# A nanobody against the strand and helix of shikimate kinase

A protein surface where a β-strand lies beside an α-helix poses a mixed chemical problem. The backbone of the strand offers hydrogen bonds with strict geometry, while the helix presents nonpolar side chains interspersed with charges. In this study a nanobody (VHH) faced such a site on shikimate kinase from Eubacteriales. All structures and binding effects described here were computed and would have to be confirmed by experiment.

Target sequence: MAVDKHLFLIGMQGCGKSSLGKRTAKETGVPFADTDAMVAQSAGGTVNEFFEKYGEETFRRAETNALAALTYARPMIISTGGGTVLNPVNRHIMRSWGTIVLIDRPLEDILSDIKLDRRPTLRDGGLAEVERVYHERLPIYRDLADITLRNDQGYHMAVYILTRLVRERL

Starting nanobody: QVQLQESGGGLVQAGGSLRLSCAASGTIFSTIDVGWYRQAPGKEREFVATILRNGNTEYADSVKGRFTISRDNAKNTVYLQMNSLKPEDTAVYYCAVLLLGGIAHIYWGQGTQVTVSS

In silico complex, binder last:
């Protein structure tokens, strides 16, 4: 019997994972967690603060720990950081404990509204770094995902689609 | 890739009737739910009716009792029978399919204009 317990949201920074996941959780009554928010709270509430205080390697360990801690909880929607998929341990956890949904937002849309000052790994390279990371990671996201949600039809349609996925899978 | 083609729109006087058709191709028709949406100028696209693959139907409150959605699986076609039409029903009507397979996405037809004269 496959364990189809959680719904993990993956994708680029700025793709809508947290906002869509949070709204969908509200619409369906399913719990919501955001692993970046969980890690950030241990250092004063932001990912930038965590990075400045503890560095990237500690952040990545905390990220895996947050993800692993959620696996035993009730079925929920879990928003993950953009880089979560780069660690094979995280990929294994997600494949083992739920359905992986890629929130696939067009690069042009991401570039139009991403808030780089809140993204330590992208902040220094500007929009050119966002574009480079997008192209580097998209094949990884697409290979890992069980389902791709194309977030190119507006916020309300993306929420509707994700709500239907939650109701059918959780 | 699924393709949807609407037909049957036109100009009708208030109180009149129209029947819209949505022909679907590029998918196994018996496995899809099909909906109708509409969009008036300057307004957001809004839900009208849906018919599930099992035949169950749902309607927006504004059209209940006046509109009937049905499907003909032999013709891969969904119909929207619109009776007692009102000027506020004037809009472009779109059929839509939500596919939740490997790509979760809403597919739309090109739309058909319905104009209800007062």
């Amino acid at each position: 019997m496959a364990v189809d317990k959680h719904l993990f949201l993956i994708g680029m920074q700025g793709c809508g994972k947290s906002s869509l996941g949070k709204r969908t959780a509200k619409e369906t009554g399913v719990p919501f967690a955001d692993t970046d928010a969980m890690v950030a709270q241990s250092a004063g509430g932001t990912v930038n603060e965590f990075f400045e205080k503890y560095g990237e390697e500690t952040f990545r360990r905390a990220e895996t720990n947050a993800l692993a801690a959620l696996t035993y909880a009730r079925p929920m929607i879990i928003s993950t950081g953009g880089g979560t998929v780069l660690n094979p341990v995280n990929r294994h956890i997600m494949r083992s404990w739920g359905t992986i949904v890629l929130i696939d937002r067009p690069l042009e849309d991401i570039l139009s509204d991403i808030k780089l000052d809140r993204r330590p790994t992208l902040r220094d390279g500007g929009l050119a770094e966002v574009e480079r990371v997008y192209h580097e990671r998209l094949p990884i996201y697409r290979d890992l995902a069980d389902i791709t949600l194309r977030n190119d039809q507006g916020y309300h349609m993306a929420v509707y689609i994700l709500t239907r996925l939650v109701r059918e899978r959780l | 890739q699924v393709q949807l083609q609407e037909s049957g729109g036109g100009l009708v006087q208030a109180g009149g009737s129209l029947r819209l058709s949505c022909a679907a191709s590029g998918t196994i028709f018996s496995t899809i739910d099909v909906g109708w949406y509409r969009q008036a100028p300057g307004k957001e696209r809004e839900f009208v009716a849906t018919i599930l693959r099992n035949g169950n139907t749902e309607y927006a409150d504004s059209v209940k009792g006046r509109f009937t959605i049905s499907r003909d699986n032999a013709k891969n076609t969904v119909y929207l029978q619109m009776n007692s039409l009102k000027p506020e029903d004037t809009a472009v009507y779109y059929c839509a399919v939500l596919l939740l397979g490997g790509i979760a996405h809403i597919y739309w037809g090109q739309g058909t204009q319905v104009t209800v004269s007062s």

Residues are numbered sequentially along each chain, not by an antibody scheme.

In the starting model, binder Gly102 and Ala104, both in CDR3, formed backbone hydrogen bonds with Thr148 of the target strand, while binder Ile103 and His105 lay against target Arg150. Binder Leu98, Leu100, Ile106 and Trp108 covered the target helix from Met157 to Glu168, and Asp33 of CDR1 formed a salt bridge with target Arg164. Each trial was built on, and compared with, the running best, initially this design.

## CDR3 along the helix

Trial 1 introduced L100T+G101R+G102Y, and predicted affinity decreased. Binder Leu100 had packed against target Arg164, Leu165 and Glu168, Gly101 had grazed target Ile147, and Gly102 had paired with the strand. The variant could not be placed with confidence. A smaller, more polar residue at 100 or the loss of glycine flexibility may have been responsible.

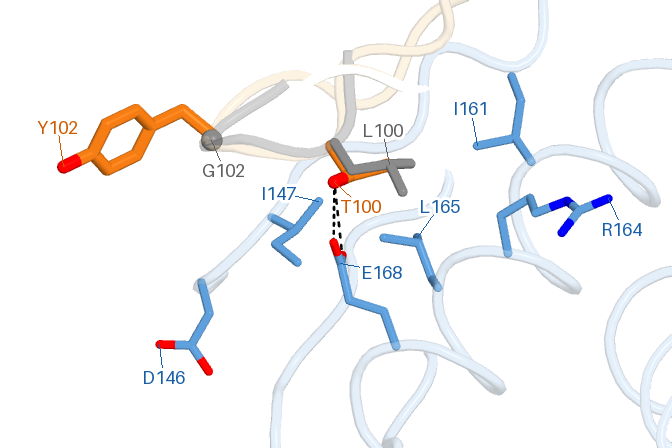
L100T and G102Y near target Ile147, Arg164, Leu165 and Glu168, with old side chains in gray, new ones in orange and target residues in blue. These views use one predicted model apiece and draw its polar contacts as dashes; some don't hold up in repeat predictions, and the text doesn't count them.

In trial 2, I103S+I106S was predicted to bind far worse. Binder Ile103 had rested on target Arg150, and Ile106 on target Met157, Tyr160 and Ile161. No reliable binding geometry emerged, plausibly because serine is too small and polar to cover these surfaces.

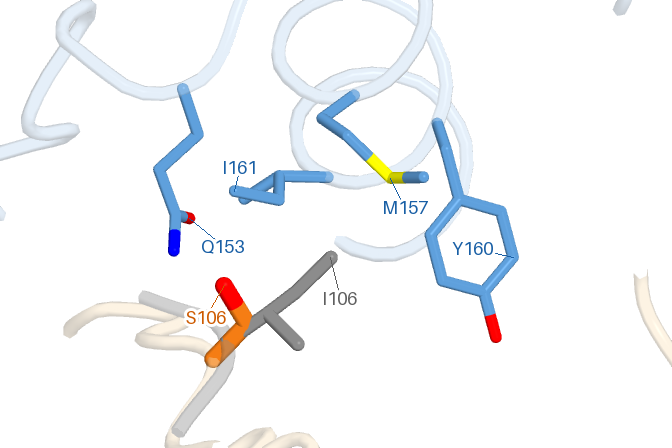
I106S overlaid on the earlier pose, beside target Gln153, Met157, Tyr160 and Ile161.

Trial 3 combined L100G+G101D+I106S, which was predicted to be strongly deleterious. The model again settled on no dependable complex. Binder positions 100 and 106 had both supplied nonpolar side chains to the target helix, and removing them together probably cost much of the packing, although Asp101 may also have contributed.

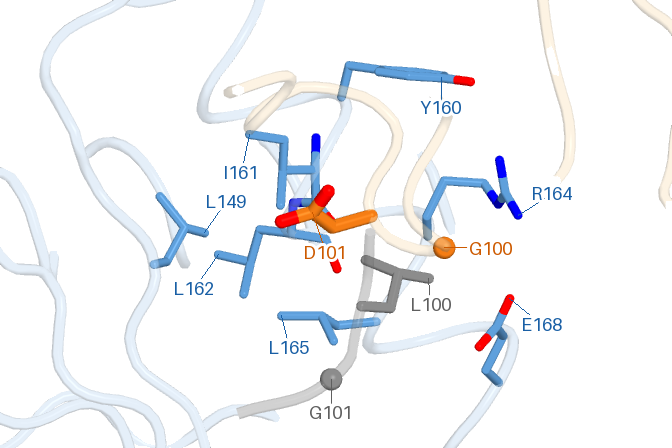
L100G and G101D superimposed on the earlier pose, near target Ile161, Arg164, Leu165 and Glu168.

With H105S+I106F in trial 4, predicted affinity increased, and this variant became the running best. Like the histidine before it, binder Ser105 touched target Arg150 and hydrogen-bonded to Gln153, though it no longer packed against the glutamine. Binder Phe106 kept the backbone hydrogen bond to target Gln153 and the contacts with Met157, Tyr160 and Ile161. Its broad ring may have covered this hydrophobic patch more fully, but neither substitution was tested alone. Elsewhere, binder Leu100 lost contact with target Glu168.

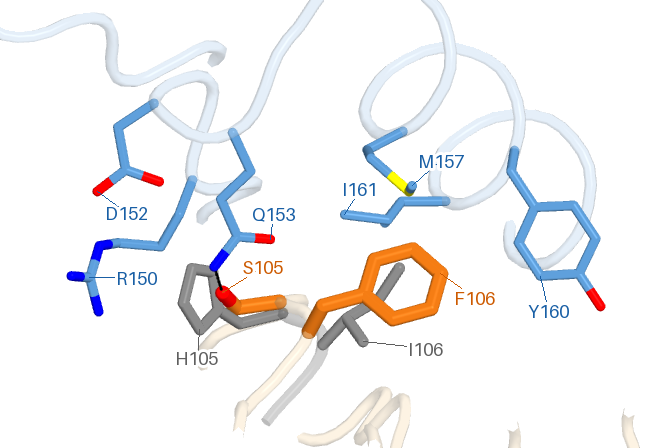
I106F and H105S with target Arg150, Gln153, Met157, Tyr160 and Ile161.

Trial 5, A104I+F106P, gave a much poorer predicted binder. In the running best, binder Ala104 had paired through its backbone with target Thr148 and Arg150 and had touched Leu165. The variant's position was uncertain. Proline lacks an amide hydrogen and restricts the backbone, so it may have disturbed the bond from binder position 106 to target Gln153 as well as removing the aromatic ring. Isoleucine may also have crowded position 104.

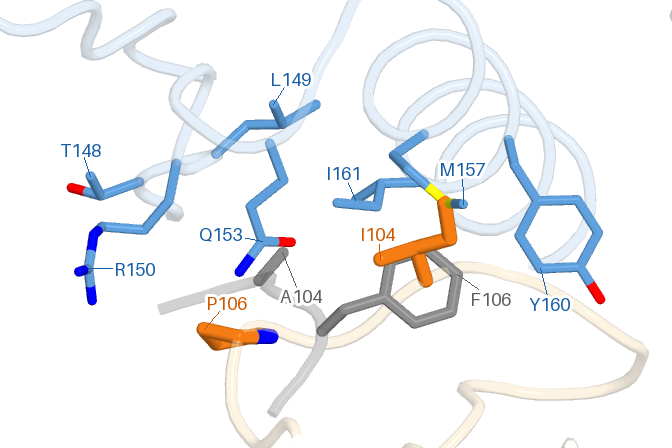
F106P and A104I laid onto the earlier pose, with target Thr148, Arg150, Gln153 and Tyr160.

## Around target Arg164 and the strand edge

After D33E+L100R in trial 6, the nanobody was far less likely to bind, by the model. Binder Asp33 had only brushed target Arg164 in the running best, while Leu100 had packed against Arg164 and Leu165. No convincing complex was obtained. Arginine at 100 would have brought a positive charge to a hydrophobic contact beside a target arginine, a plausible source of the penalty.

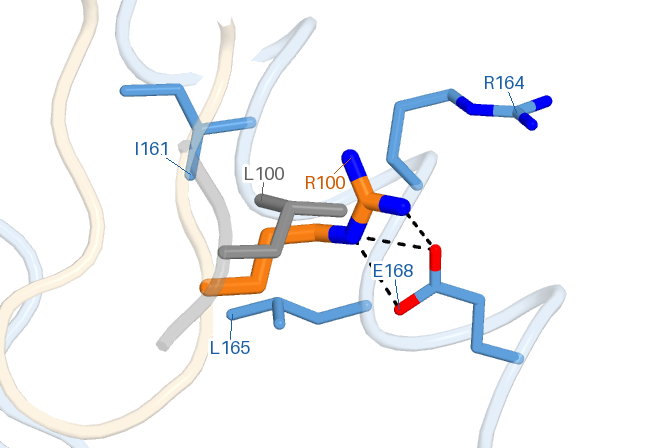
L100R near target Ile161, Arg164, Leu165 and Glu168.

Trial 7 tested L100F+F106N, and predicted affinity decreased sharply. The nanobody adopted a different pose, in which its Phe100 packed against target Gly14, Asp113, Ile114 and Asp117 and made a backbone hydrogen bond to Asp113. Binder Asn106 merely grazed target Arg119. Replacing the ring at 106 with a polar amide may have released the original site, and the new contacts evidently did not compensate.

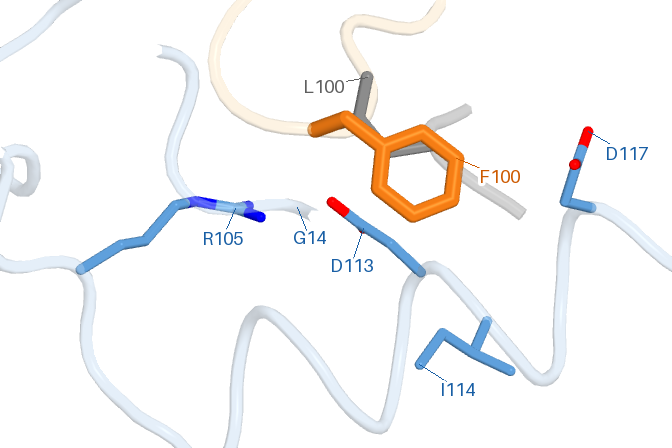
L100F with the old binder laid onto the new pose, beside target Gly14, Asp113, Ile114 and Asp117.

G101W+A104V+S105Y, in trial 8, was predicted to bind much worse. Three small binder residues were enlarged along the stretch that met target Ile147, Thr148, Arg150 and Gln153. Crowding was a reasonable explanation, but without a trustworthy structure it could not be assigned to any one position.

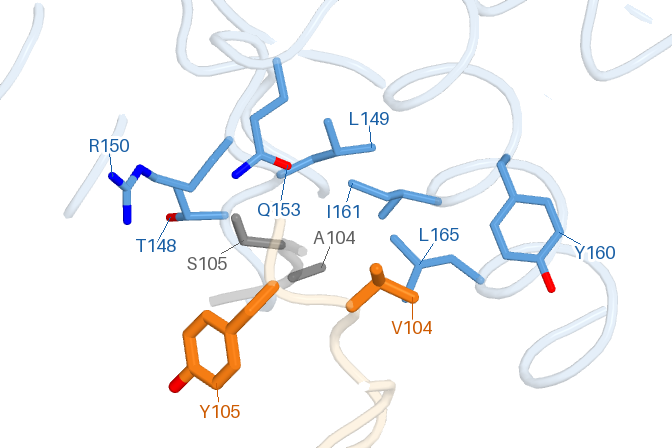
A104V and S105Y overlaid on the earlier pose, near target Thr148, Arg150, Gln153 and Leu165.

In trial 9, I32V+L100I+G102R was predicted to be beneficial, and it was carried forward as the running best. Binder Arg102 preserved the backbone pairing with target Thr148 and added hydrogen bonds to the backbone of target Arg142 and Ala145. A long guanidinium-tipped side chain is well suited to reaching exposed carbonyl oxygens. Binder Ile100 packed against target Arg164 and Leu165 as leucine had, and position 32 of CDR1 made no lasting contact before or after.

Binder Arg53, in CDR2, also gained a salt bridge with target Glu168. In this model, binder Asp33 formed a salt bridge with target Arg164 and a hydrogen bond with Tyr160. The added polar contacts offered a likely explanation, though the three substitutions were not separated.

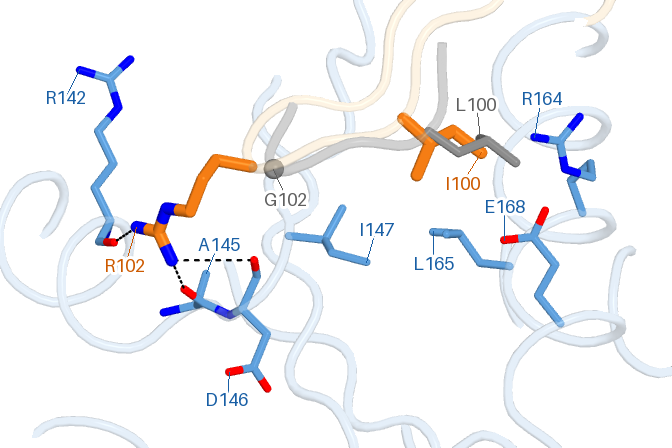
G102R and L100I with target Arg142, Ala145, Arg164, Leu165 and Glu168.

Trial 10 made T31I+I100A+A104V, and the result was a far poorer predicted binder. Binder Ala100 no longer reached target Arg164 or Leu165, and binder Leu98 also lost its contact with Arg164. Binder Val104 retained the strand pairing and now touched target Ile161, while position 31 stayed out of the interface. Lost helix packing seemed the likeliest cause, although a cost from the larger valine could not be excluded.

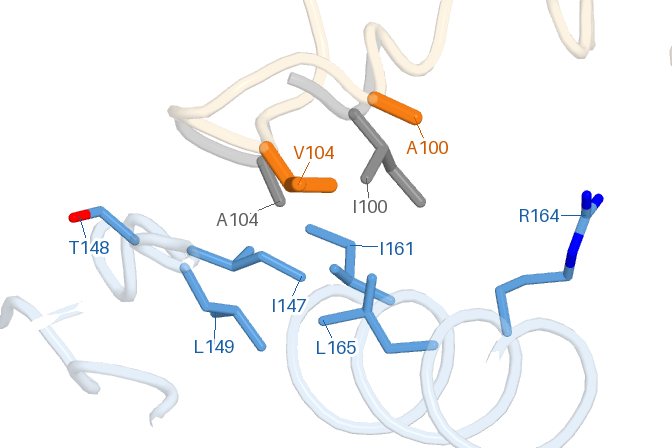
A104V and I100A beside target Thr148, Ile161, Arg164 and Leu165.

## CDR1 and CDR2 beside the helix

D33E+N56G+L99R, in trial 11, was predicted to be roughly neutral and was not retained. Binder Glu33 kept the hydrogen bond to target Tyr160 and the salt bridge with Arg164, and added packing against the tyrosine. Binder positions 56 and 99 had no persistent target contact in either form.

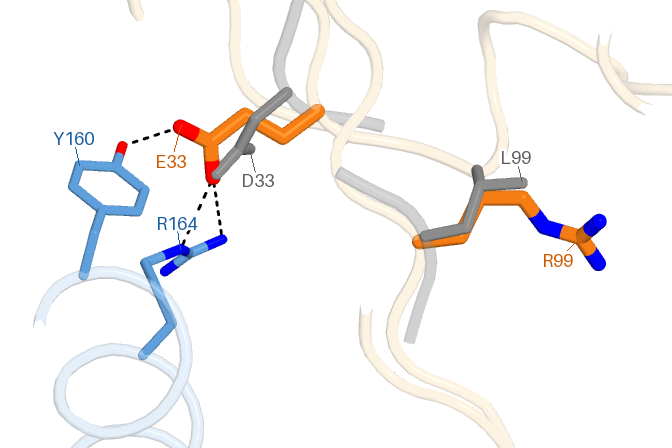
D33E and L99R with target Tyr160 and Arg164.

Trial 12 paired D33E+N54D, and predicted affinity was essentially unchanged, so the running best stood. Binder Glu33 made the same contacts as in trial 11, and position 54 of CDR2 remained uninvolved. Either carboxylate apparently served at 33, which suggested that L100R had been the larger problem in trial 6, albeit in an earlier design.

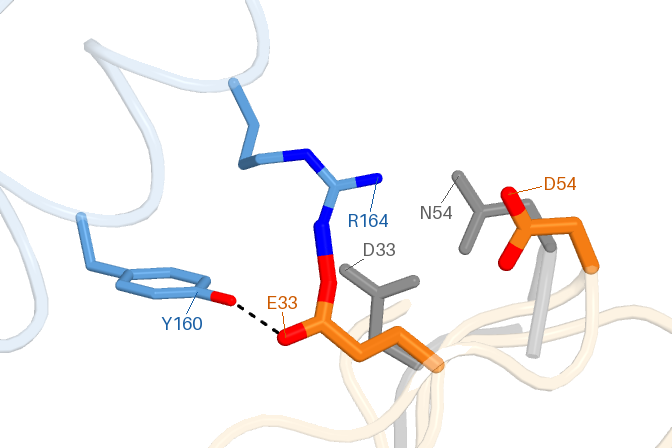
D33E and N54D with target Tyr160 and Arg164.

## CDR3 and its flanking contacts

With I100D+G101D+R102K in trial 13, binding became far less likely, by the model. Binder Asp100 gave up the packing on target Arg164 and Leu165 and placed a negative charge near target Glu168. Binder Asp101 only skimmed target Asp146 and Ile147. Binder Lys102 kept the backbone pairing with target Thr148 but lost the bonds to Arg142 and Ala145, so positive charge alone did not reproduce the contacts of arginine in this variant. Repulsion and lost contacts probably acted together.

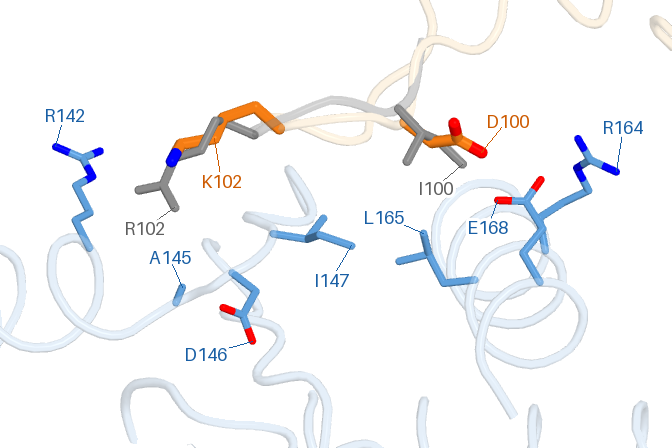
R102K and I100D near target Arg142, Ala145, Arg164, Leu165 and Glu168.

Trial 14 introduced D33W+L98M+I100F, a combination predicted to be highly deleterious. Tryptophan removed the binder carboxylate that had engaged target Tyr160 and Arg164. Binder Leu98 had packed on target Tyr160, Ile161 and Arg164, with Ile100 nearby, and their replacements may have fitted the helix poorly. The model offered no reliable arrangement in which to check this.

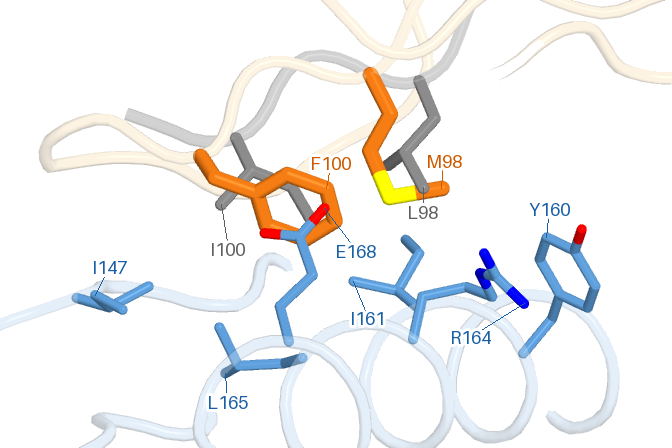
L98M and I100F beside target Tyr160, Ile161, Arg164 and Leu165.

In trial 15, S105L+F106I caused a large decrease in predicted affinity. Binder Leu105 still touched target Arg150 but lost the hydrogen bond to Gln153. Binder Ile106 kept its backbone bond to target Gln153 and its packing on Met157 and Ile161, but lost Tyr160. Binder Arg53 no longer lay close to the like-charged target Arg164, a relief that was evidently insufficient. Because the starting design had reached Tyr160 with isoleucine at 106, the loss probably depended on the surrounding substitutions too.

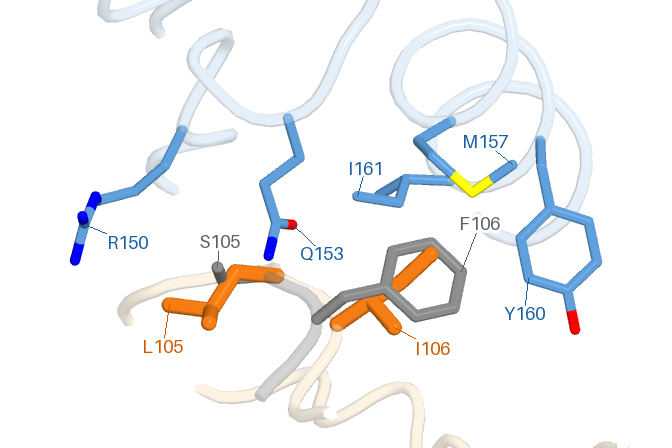
F106I and S105L with target Arg150, Gln153, Met157, Tyr160 and Ile161.

The trial 16 variant, T50Y+R102F+A104M, was predicted to bind far worse, and its placement was unresolved. Phenylalanine could not supply the hydrogen bonds that binder Arg102 had made to target Arg142 and Ala145. Methionine added bulk where binder Ala104 had paired with the strand, and tyrosine enlarged binder Thr50 of CDR2, which had just grazed target Tyr160. Any of these could have contributed.

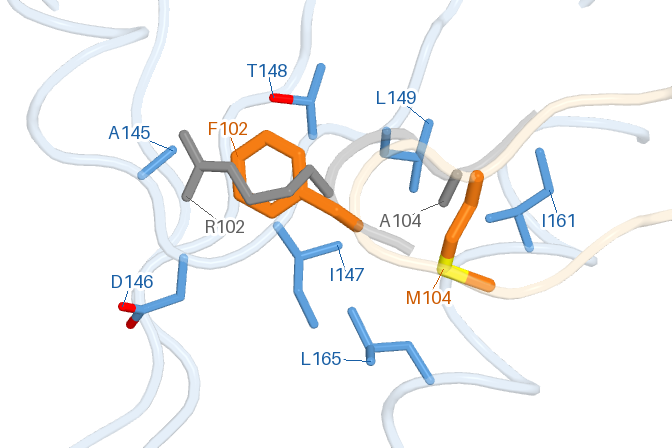
A104M and R102F near target Ala145, Thr148, Ile161 and Leu165.

Trial 17, D33S+G101R, produced a much poorer predicted binder. Binder Ser33 lost the hydrogen bond to target Tyr160 and the salt bridge with Arg164. Binder Arg53 lost its salt bridge with target Glu168, along with its unfavorable proximity to Arg164. Binder Arg101 touched target Ile147 as lightly as glycine had. The contacts pointed to the missing carboxylate, although a cost from replacing glycine remained possible.

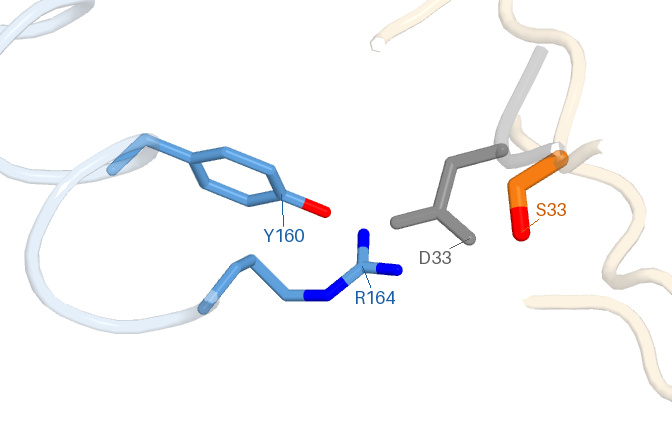
D33S with target Tyr160 and Arg164.

## What the target wants from a binder

The best design overall came from trial 9 and carried I32V+L100I+G102R+H105S+I106F. It was predicted to bind far better than the starting nanobody, with moderate confidence in the modelled interface.

Final nanobody: QVQLQESGGGLVQAGGSLRLSCAASGTIFSTVDVGWYRQAPGKEREFVATILRNGNTEYADSVKGRFTISRDNAKNTVYLQMNSLKPEDTAVYYCAVLLIGRIASFYWGQGTQVTVSS

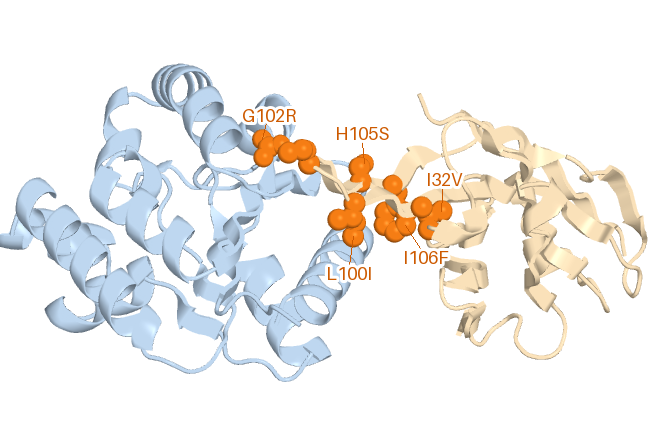
The whole final complex, with the target in pale blue, the binder in pale orange and side chains that differ from the start as orange spheres.

Along the target helix, the predictions favored hydrophobic coverage: binder Phe106 on target Met157, Tyr160 and Ile161, Leu98 beside it, and leucine or isoleucine at 100 against target Arg164 and Leu165. Binder framework residues Tyr37 and Trp108 completed the cover of target Met157.

Along the target strand, they favored backbone pairing through binder positions 102 and 104, with arginine at 102 to reach the backbone of target Arg142 and Ala145, and a small alanine at 104. Binder Ile103 rested on target Arg150, and a small polar residue at 105 hydrogen-bonded to target Gln153. The helix charges were best matched by aspartate or glutamate at binder position 33, facing target Arg164 and Tyr160, and by binder Arg53 near target Glu168.

The predictions disfavored variants with small, charged or aromatic residues at binder position 100, polar residues or proline at 106, added bulk at 104, replacement of Gly101, or loss of the acid at 33. Because these substitutions were always made alongside others, each preference remained an inference from combinations.